# Shaping a Minibinder Around a Loop Proline of Cytochrome c

A loop proline, set between a tyrosine and a glycine, is the landmark of this site on cytochrome c from Pseudomonadota. Beside it lie a helical stretch rich in valine and alanine and a second helix that mixes nonpolar and charged side chains.

Target sequence: MRAGWLSASIALLMPTPVLAGTGDVGRQLYEQRCAICHGADLRGTGPLAHKSNPPTIDLTAPPFRRRLATYPGVIVASVVLRPNGDLIPRVLRENNVHIPPHRWTADDLRAVDAYIRGYLRQHR

Starting minibinder, 70 residues: SEEERLLAELESKLIKKGFPDVPGIMKFVKRILKEIKKQGKAAGQSKEQIAKFVSEIIKWIIDEVDNSDQ

Folding the sequences together gives this model.
């Protein structure tokens, strides 16, 4: 019997072969720390998107694409300047969301940046 | 310092690549570094650990500029 209690987590248990380098790490970090607001499609459709102040932006929309083209370090800044995303810690607790502080390394930041930029190139 | 040297290198590359608003970009980068230092201190990291991470971030941003097609 497949344990129905584990089937919902199968996608999160995907084997992560280190063979592909940083691509898998970036996706995992995005899913763990960003997708709760931005969604798997980067469009600001996550379950807590509406709890953000300011509102969760659509990373695929022209304003953000223009910012990426204009400023180096935009994604690094977004991660570093907003350690809990755009949510107030109280809002996170009230919604039973646990996004613990992550000890960001440059490799982790580069991985997330590459993931986001790669997704944007694939989804015009 | 290493930070000062890397920031000077970044500024030089921004100018060579023809980025608009180099002063604004440098101010933006310095805000990132200020927050990194603040978070590192709050997390109990040593000055050496913070300086290493700061240097790695500036180098990464320089690489981003190098790969730009401005």
């Amino acid at each position: 019997m497949r344990a129905g209690w584990l089937s919902a987590s199968i996608a999160l248990l995907m084997p992560t072969p280190v063979l592909a380098g940083t691509g898998d790490v970036g996706r995992q970090l995005y899913e763990q720390r960003c997708a709760i607001c931005h969604g798997a499609d980067l469009r600001g459709t996550g379950p807590l998107a509406h709890k953000s102040n300011p509102p969760t932006i659509d990373l695929t929309a022209p304003p953000f694409r223009r910012r990426l083209a204009t400023y180096p370090g935009v994604i690094v800044a977004s991660v570093v300047l907003r350690p809990n995303g755009d949510l107030i810690p109280r809002v996170l607790r009230e919604n039973n969301v646990h996004i613990p502080p992550h000890r960001w390394t440059a490799d982790d930041l580069r991985a997330v940046d590459a993931y986001i930029r790669g997704y944007l190139r694939q989804h015009r | 310092s290493e930070e000062e040297r890397l920031l000077a290198e970044l500024e030089s590359k921004l100018i060579k690549k023809g980025f608009p608003d180099v002063p604004g970009i440098m101010k933006f980068v310095k805000r990132i570094l200020k927050e990194i230092k603040k978070q590192g201190k709050a997390a109990g990291q040593s000055k050496e650990q913070i300086a290493k991470f700061v240097s790695e971030i500036i180098k990464w941003i320089i690489d981003e500029v190098d790969n730009s097609d401005q």

Every structure and binding outcome described here comes from computation, not from experiment.

In the starting model, binder Ile25, Ile61, Glu64 and Val65 gather around the proline, target Pro72. The binder's helix 2 runs along target Val74, Ala77 and Val80, while its helix 3 faces the stretch from Thr105 to Arg117. Each variant is made from and compared with the baseline, the best design so far, which is initially the starting sequence.

## F19M, Q39M and Q49E

Predicted affinity falls sharply with F19M, Q39M and Q49E. In the baseline, binder Gln39 hydrogen-bonds to the backbone of target Val80, loop residue Phe19 grazes target Thr70 and Pro72, and Gln49 has no stable partner. Methionine cannot replace that hydrogen bond, which may contribute, but the variant cannot be placed reliably on the target.

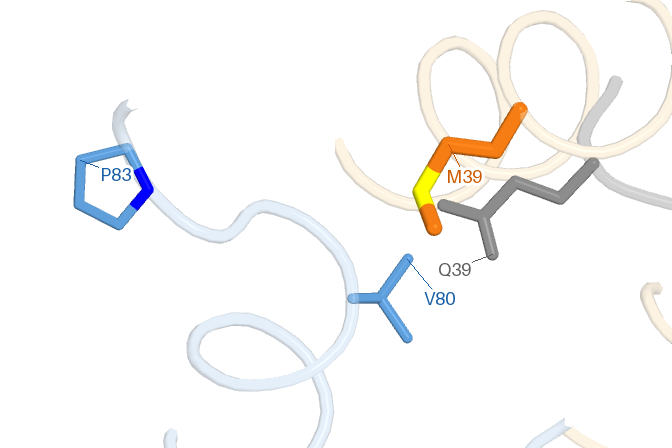
Q39M near target Val80 and Pro83, with the old side chain in gray, the new one in orange and target residues in blue. Throughout, dashed lines are the polar contacts of just the one model drawn; the discussion ignores those that don't recur across predictions.

## E64Q

E64Q, in helix 3, is disfavored by the calculation. Binder Glu64 rests on target Pro72, hydrogen-bonds to the Gly73 backbone and forms a salt bridge with Arg117, although it lies near the like-charged Asp113. Glutamine's contacts are uncertain, but losing the salt bridge plausibly costs more than relieving the repulsion gains.

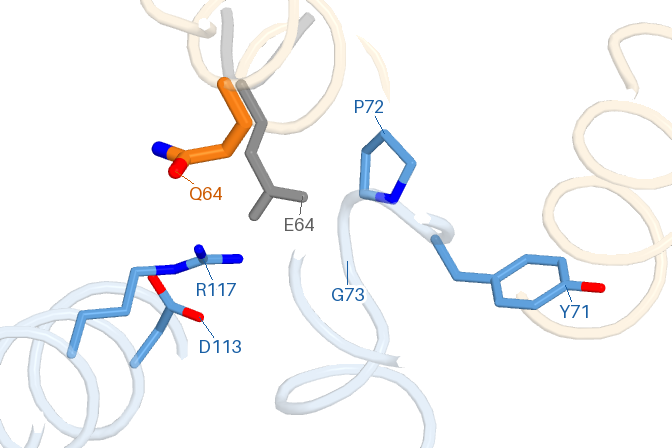
E64Q beside target Pro72, Gly73, Asp113 and Arg117.

## F19H, I36L and E64R

The variant carrying F19H, I36L and E64R is expected to be a much weaker binder. It makes the binder's loop more polar, reshapes a contact with target Val80 and puts a positive charge at the position facing target Arg117. Repulsion is a reasonable suspect, though no dependable geometry emerges to support it.

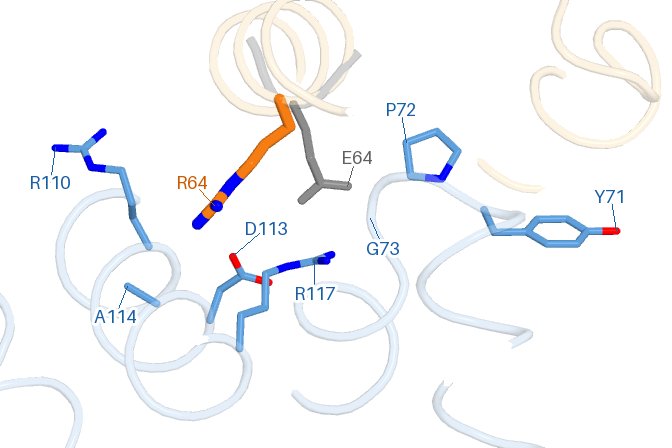
E64R overlaid on the baseline pose, near target Arg110, Asp113 and Arg117.

## Q45L, F53Y and E64D

Together, Q45L, F53Y and E64D are computed to be strongly unfavorable. Binder Gln45, in a loop, only brushes target Arg103, whereas Phe53 lies against target Thr105, Ala106 and Leu109. An added hydroxyl may suit that largely nonpolar patch poorly, and aspartate may fall short of Glu64's partners, but the new arrangement is unresolved.

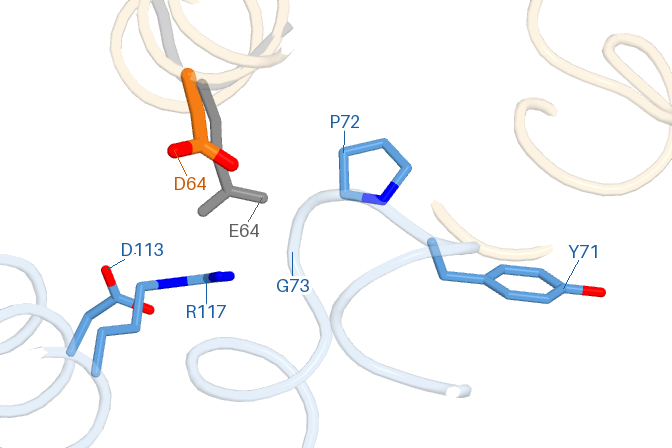
E64D overlaid on the baseline pose, with target Gly73, Asp113 and Arg117.

## L14W

L14W is expected to reduce affinity greatly. Binder Leu14, in helix 1, has only a glancing contact with target Pro72, and the variant finds no convincing placement. The bulky indole might disturb the binder's own helical packing.

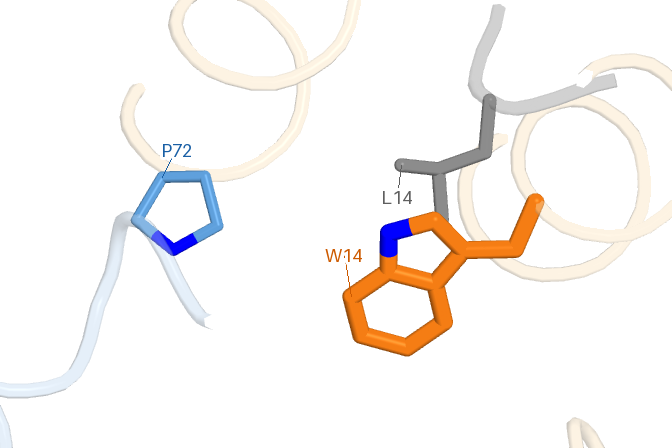
L14W beside target Pro72.

## E35W, Q45N and E56Q

The calculation strongly disfavors E35W, Q45N and E56Q. Binder Glu35 leans on target Val80 and Leu81, Glu56 on Ala106, and Gln45 lies at the edge of Arg103. Tryptophan may be too large for its position, but the complex is uncertain and the mutations cannot be separated.

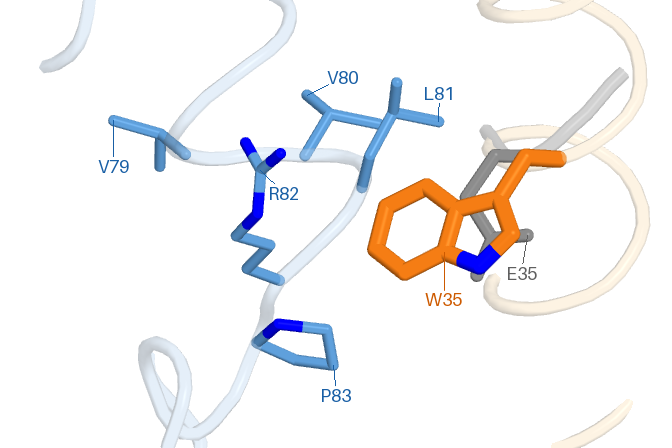
E35W superimposed on the baseline pose, near target Val80 and Leu81.

## F28V, I32Q and F53L

With F28V, I32Q and F53L, predicted affinity falls steeply. Binder Phe28 covers target Val74 and Ala77, Ile32 also meets Ala77, and Phe53 sits by Ala106. The new contacts are unknown, but smaller or more polar side chains probably cover these hydrophobic surfaces less well.

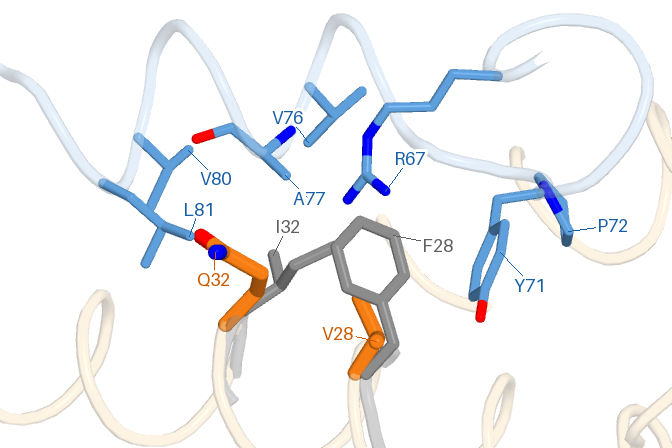
F28V and I32Q overlaid on the baseline pose, with target Tyr71, Val76 and Ala77.

## I36L

I36L alone is expected to give a weaker binder. Binder Ile36, in helix 2, touches target Val80, while leucine's position cannot be assigned with confidence. Because the two residues are isomers, the loss suggests that branching matters here as well as hydrophobicity.

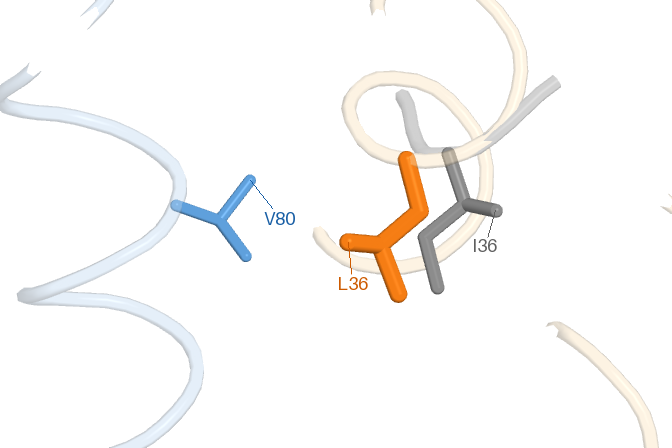
I36L beside target Val80.

## I25W

I25W is computed to be highly unfavorable. Binder Ile25, in helix 2, nestles against target Tyr71 and Pro72. The variant has no well-defined bound arrangement, perhaps because tryptophan cannot fit against these rings without pushing the proteins apart.

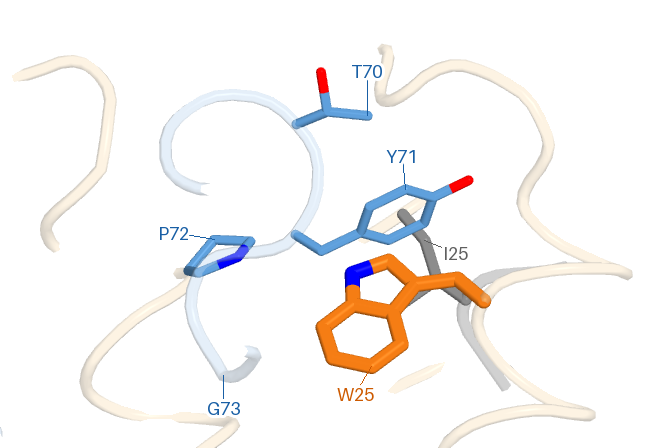
I25W beside target Thr70, Tyr71, Pro72 and Gly73.

## F28L, I32L and E35M

Predicted affinity falls when F28L, I32L and E35M are combined. The original binder residues line the face of helix 2 that meets target Val74, Ala77, Val80 and Leu81. All the replacements are hydrophobic, yet the docking is uncertain, suggesting that nonpolar character alone is insufficient.

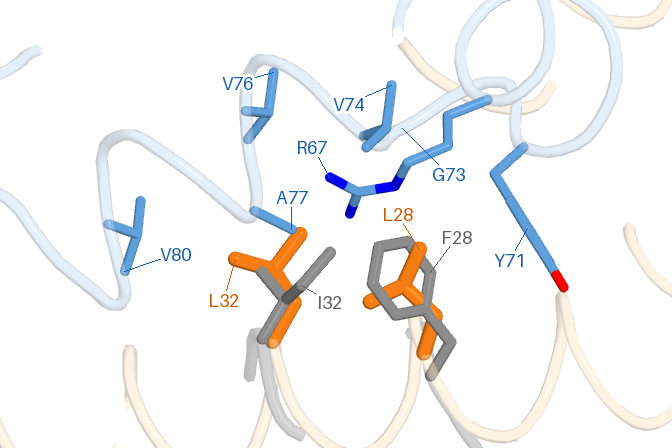
I32L and F28L near target Val74, Ala77 and Val80.

## F28Y, E56A and I57L

F28Y, E56A and I57L are expected to reduce affinity substantially. Binder Glu56 and Ile57 both contact target Ala106, so that packing may loosen, while tyrosine adds a hydroxyl at the position facing target Val74 and Ala77. No trustworthy model distinguishes these possibilities.

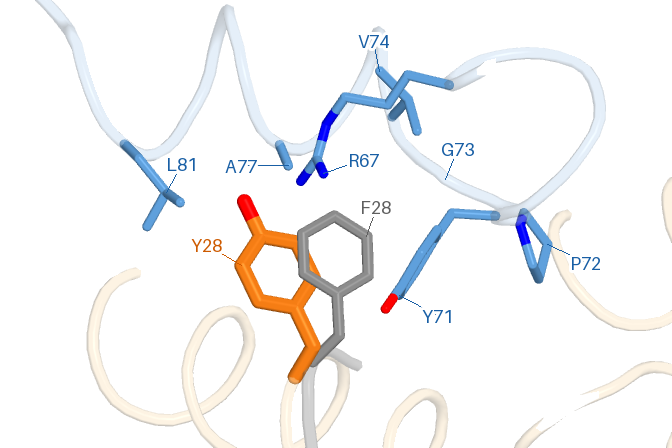
F28Y superimposed on the baseline pose, near target Tyr71, Val74 and Ala77.

## Q45K

Q45K is strongly disfavored by the calculation. Binder Gln45 scarcely reaches target Arg103, and lysine's contacts are undetermined. Although lysine shares arginine's charge, so marginal a contact does not explain a loss this large.

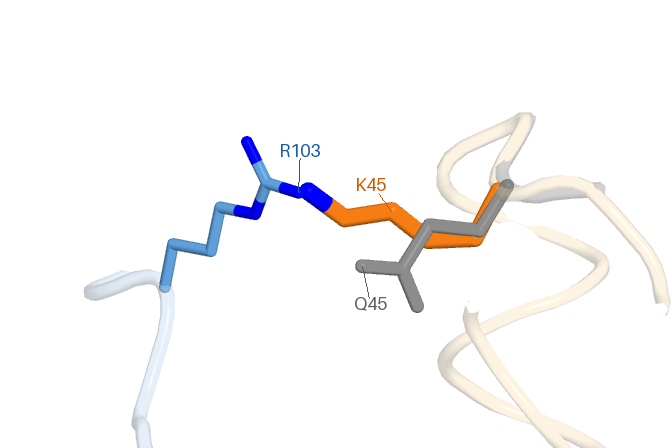
Q45K overlaid on the baseline pose, beside target Arg103.

## E64V

E64V is computed to be unfavorable. Valine can reproduce neither binder Glu64's hydrogen bond to target Gly73 nor its salt bridge with Arg117. The bound geometry is unclear, but this short, branched side chain apparently offers too little in exchange.

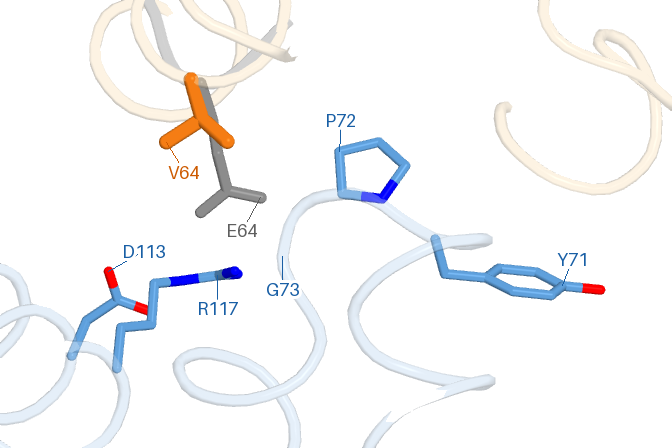
E64V overlaid on the baseline pose, with target Pro72, Gly73 and Arg117.

## L14E

Predicted affinity falls with L14E, and the binder's placement becomes doubtful. Its light touch on target Pro72 through Leu14 explains little. Since tryptophan is also disfavored, leucine may serve mainly to support the binder's fold.

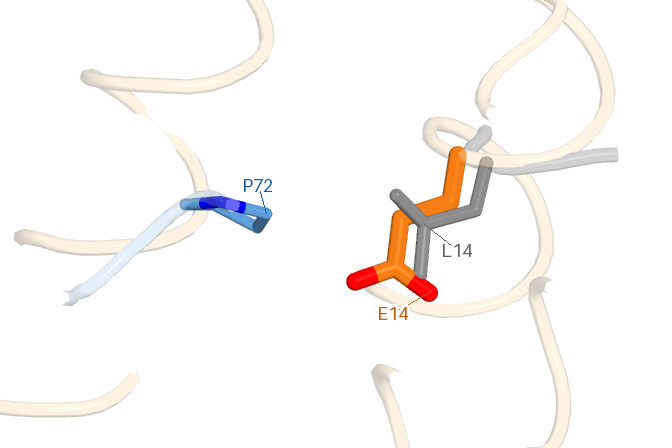
L14E beside target Pro72.

## F28M, Q45R and E64L

Predicted affinity rises sharply with F28M, Q45R and E64L. Binder Met28 keeps the contacts with target Val74 and Ala77 and extends to Tyr71 and Gly73. Binder Leu64 lies against target Arg117, giving up glutamate's polar bonds along with its repulsion from Asp113, while binder Arg45 sits near the like-charged target Arg103. Elsewhere, binder Asp21 now touches and hydrogen-bonds to target Tyr71, and Ile32 reaches target Val76.

Flexible methionine may let helix 2 settle more closely than a rigid ring allows, but no mutation can be credited alone. All three pass into the new baseline.

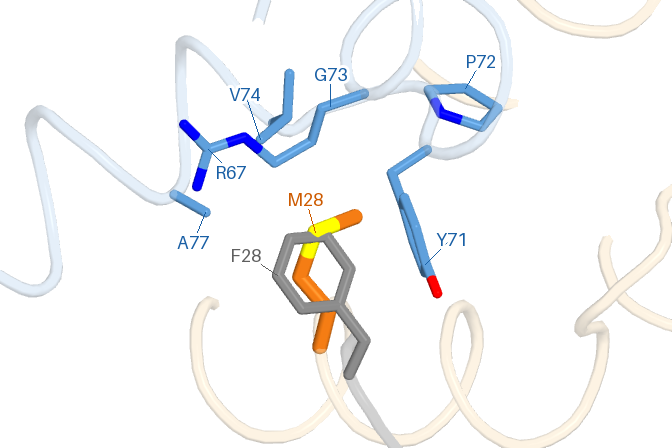
F28M among target Tyr71, Gly73, Val74 and Ala77.

## W60F

W60F, in helix 3, is expected to enhance affinity greatly. Binder Phe60 retains tryptophan's contacts with target Val76, Arg110 and Asp113 and adds Leu109. Binder Ile36 regains its contact with target Val80, while Leu64 parts from target Arg117. The smaller ring probably seats better between the target helices, and it is carried forward.

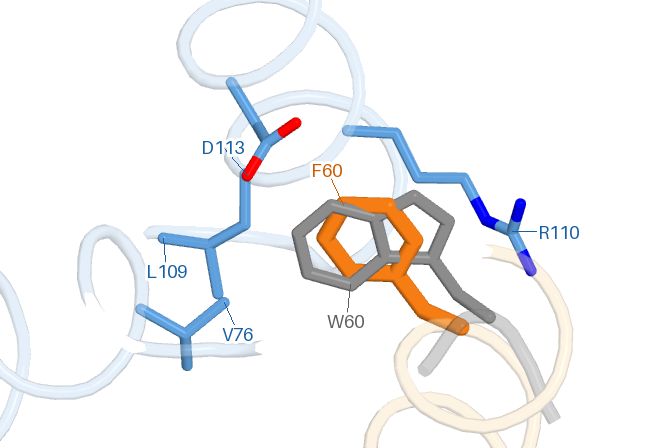
W60F among target Val76, Leu109, Arg110 and Asp113.

## E35D, I36V and R45K

Combining E35D, I36V and R45K is expected to give a far weaker binder, with no reliable bound structure. Shortening binder Glu35 and Ile36 may withdraw them from the patch around target Val80. Lysine also replaces the binder arginine that rests against target Arg103, so the cause remains open.

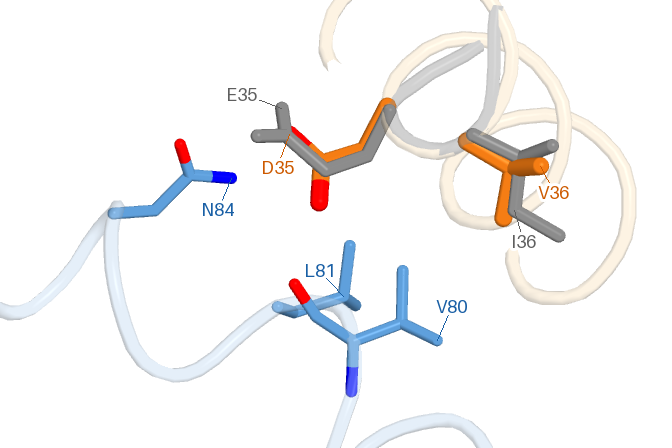
E35D and I36V overlaid on the baseline pose, near target Val80, Leu81 and Asn84.

## F28M, Q45R, W60F and E64L together

The best design overall carries F28M, Q45R, W60F and E64L. Its interface is modelled with confidence, and its predicted affinity is far above that of the start.

Final sequence: SEEERLLAELESKLIKKGFPDVPGIMKMVKRILKEIKKQGKAAGRSKEQIAKFVSEIIKFIIDLVDNSDQ

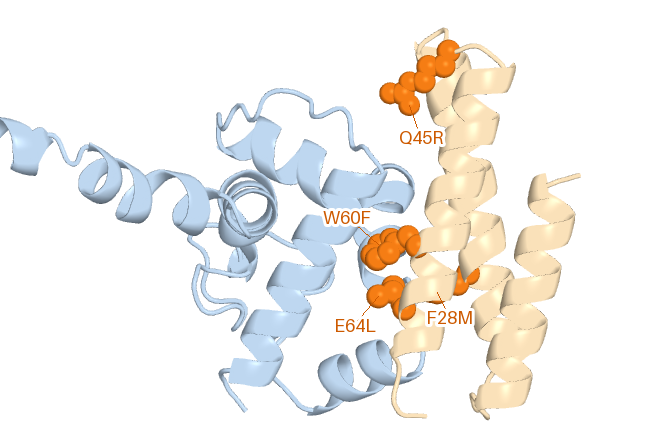
The whole final complex, with the target in pale blue, the binder in pale orange and side chains that differ from the start as orange spheres.

## What the predictions favor

The predictions favor closely fitted, medium-sized hydrophobic side chains. Binder Phe19, Ile25, Ile61, Leu64 and Val65 surround target Pro72. A flexible Met28 and the branched Ile32 and Ile36 follow the target surface from Tyr71 to Val80. Binder Phe53 and Ile57 cover target Ala106, and at binder position 60, phenylalanine is preferred to tryptophan against target Val76 and Leu109, the only gain traced to a single mutation.

Polar residues complete the modelled interface. Binder Asp21 hydrogen-bonds to target Tyr71, binder Gln39 and Gln70 to the target backbone at Val80 and Ala69, and binder Asp63 pairs with target Arg110.

The changes to avoid, each disfavored alone in the starting binder, are tryptophan at 14 or 25, glutamate at 14, leucine at 36, lysine at 45, and glutamine or valine at 64. Charge by itself is a poor guide at positions 45 and 64, since arginine and leucine there belong to a favored combination with Met28. These positions are best judged together with the packing of the whole interface.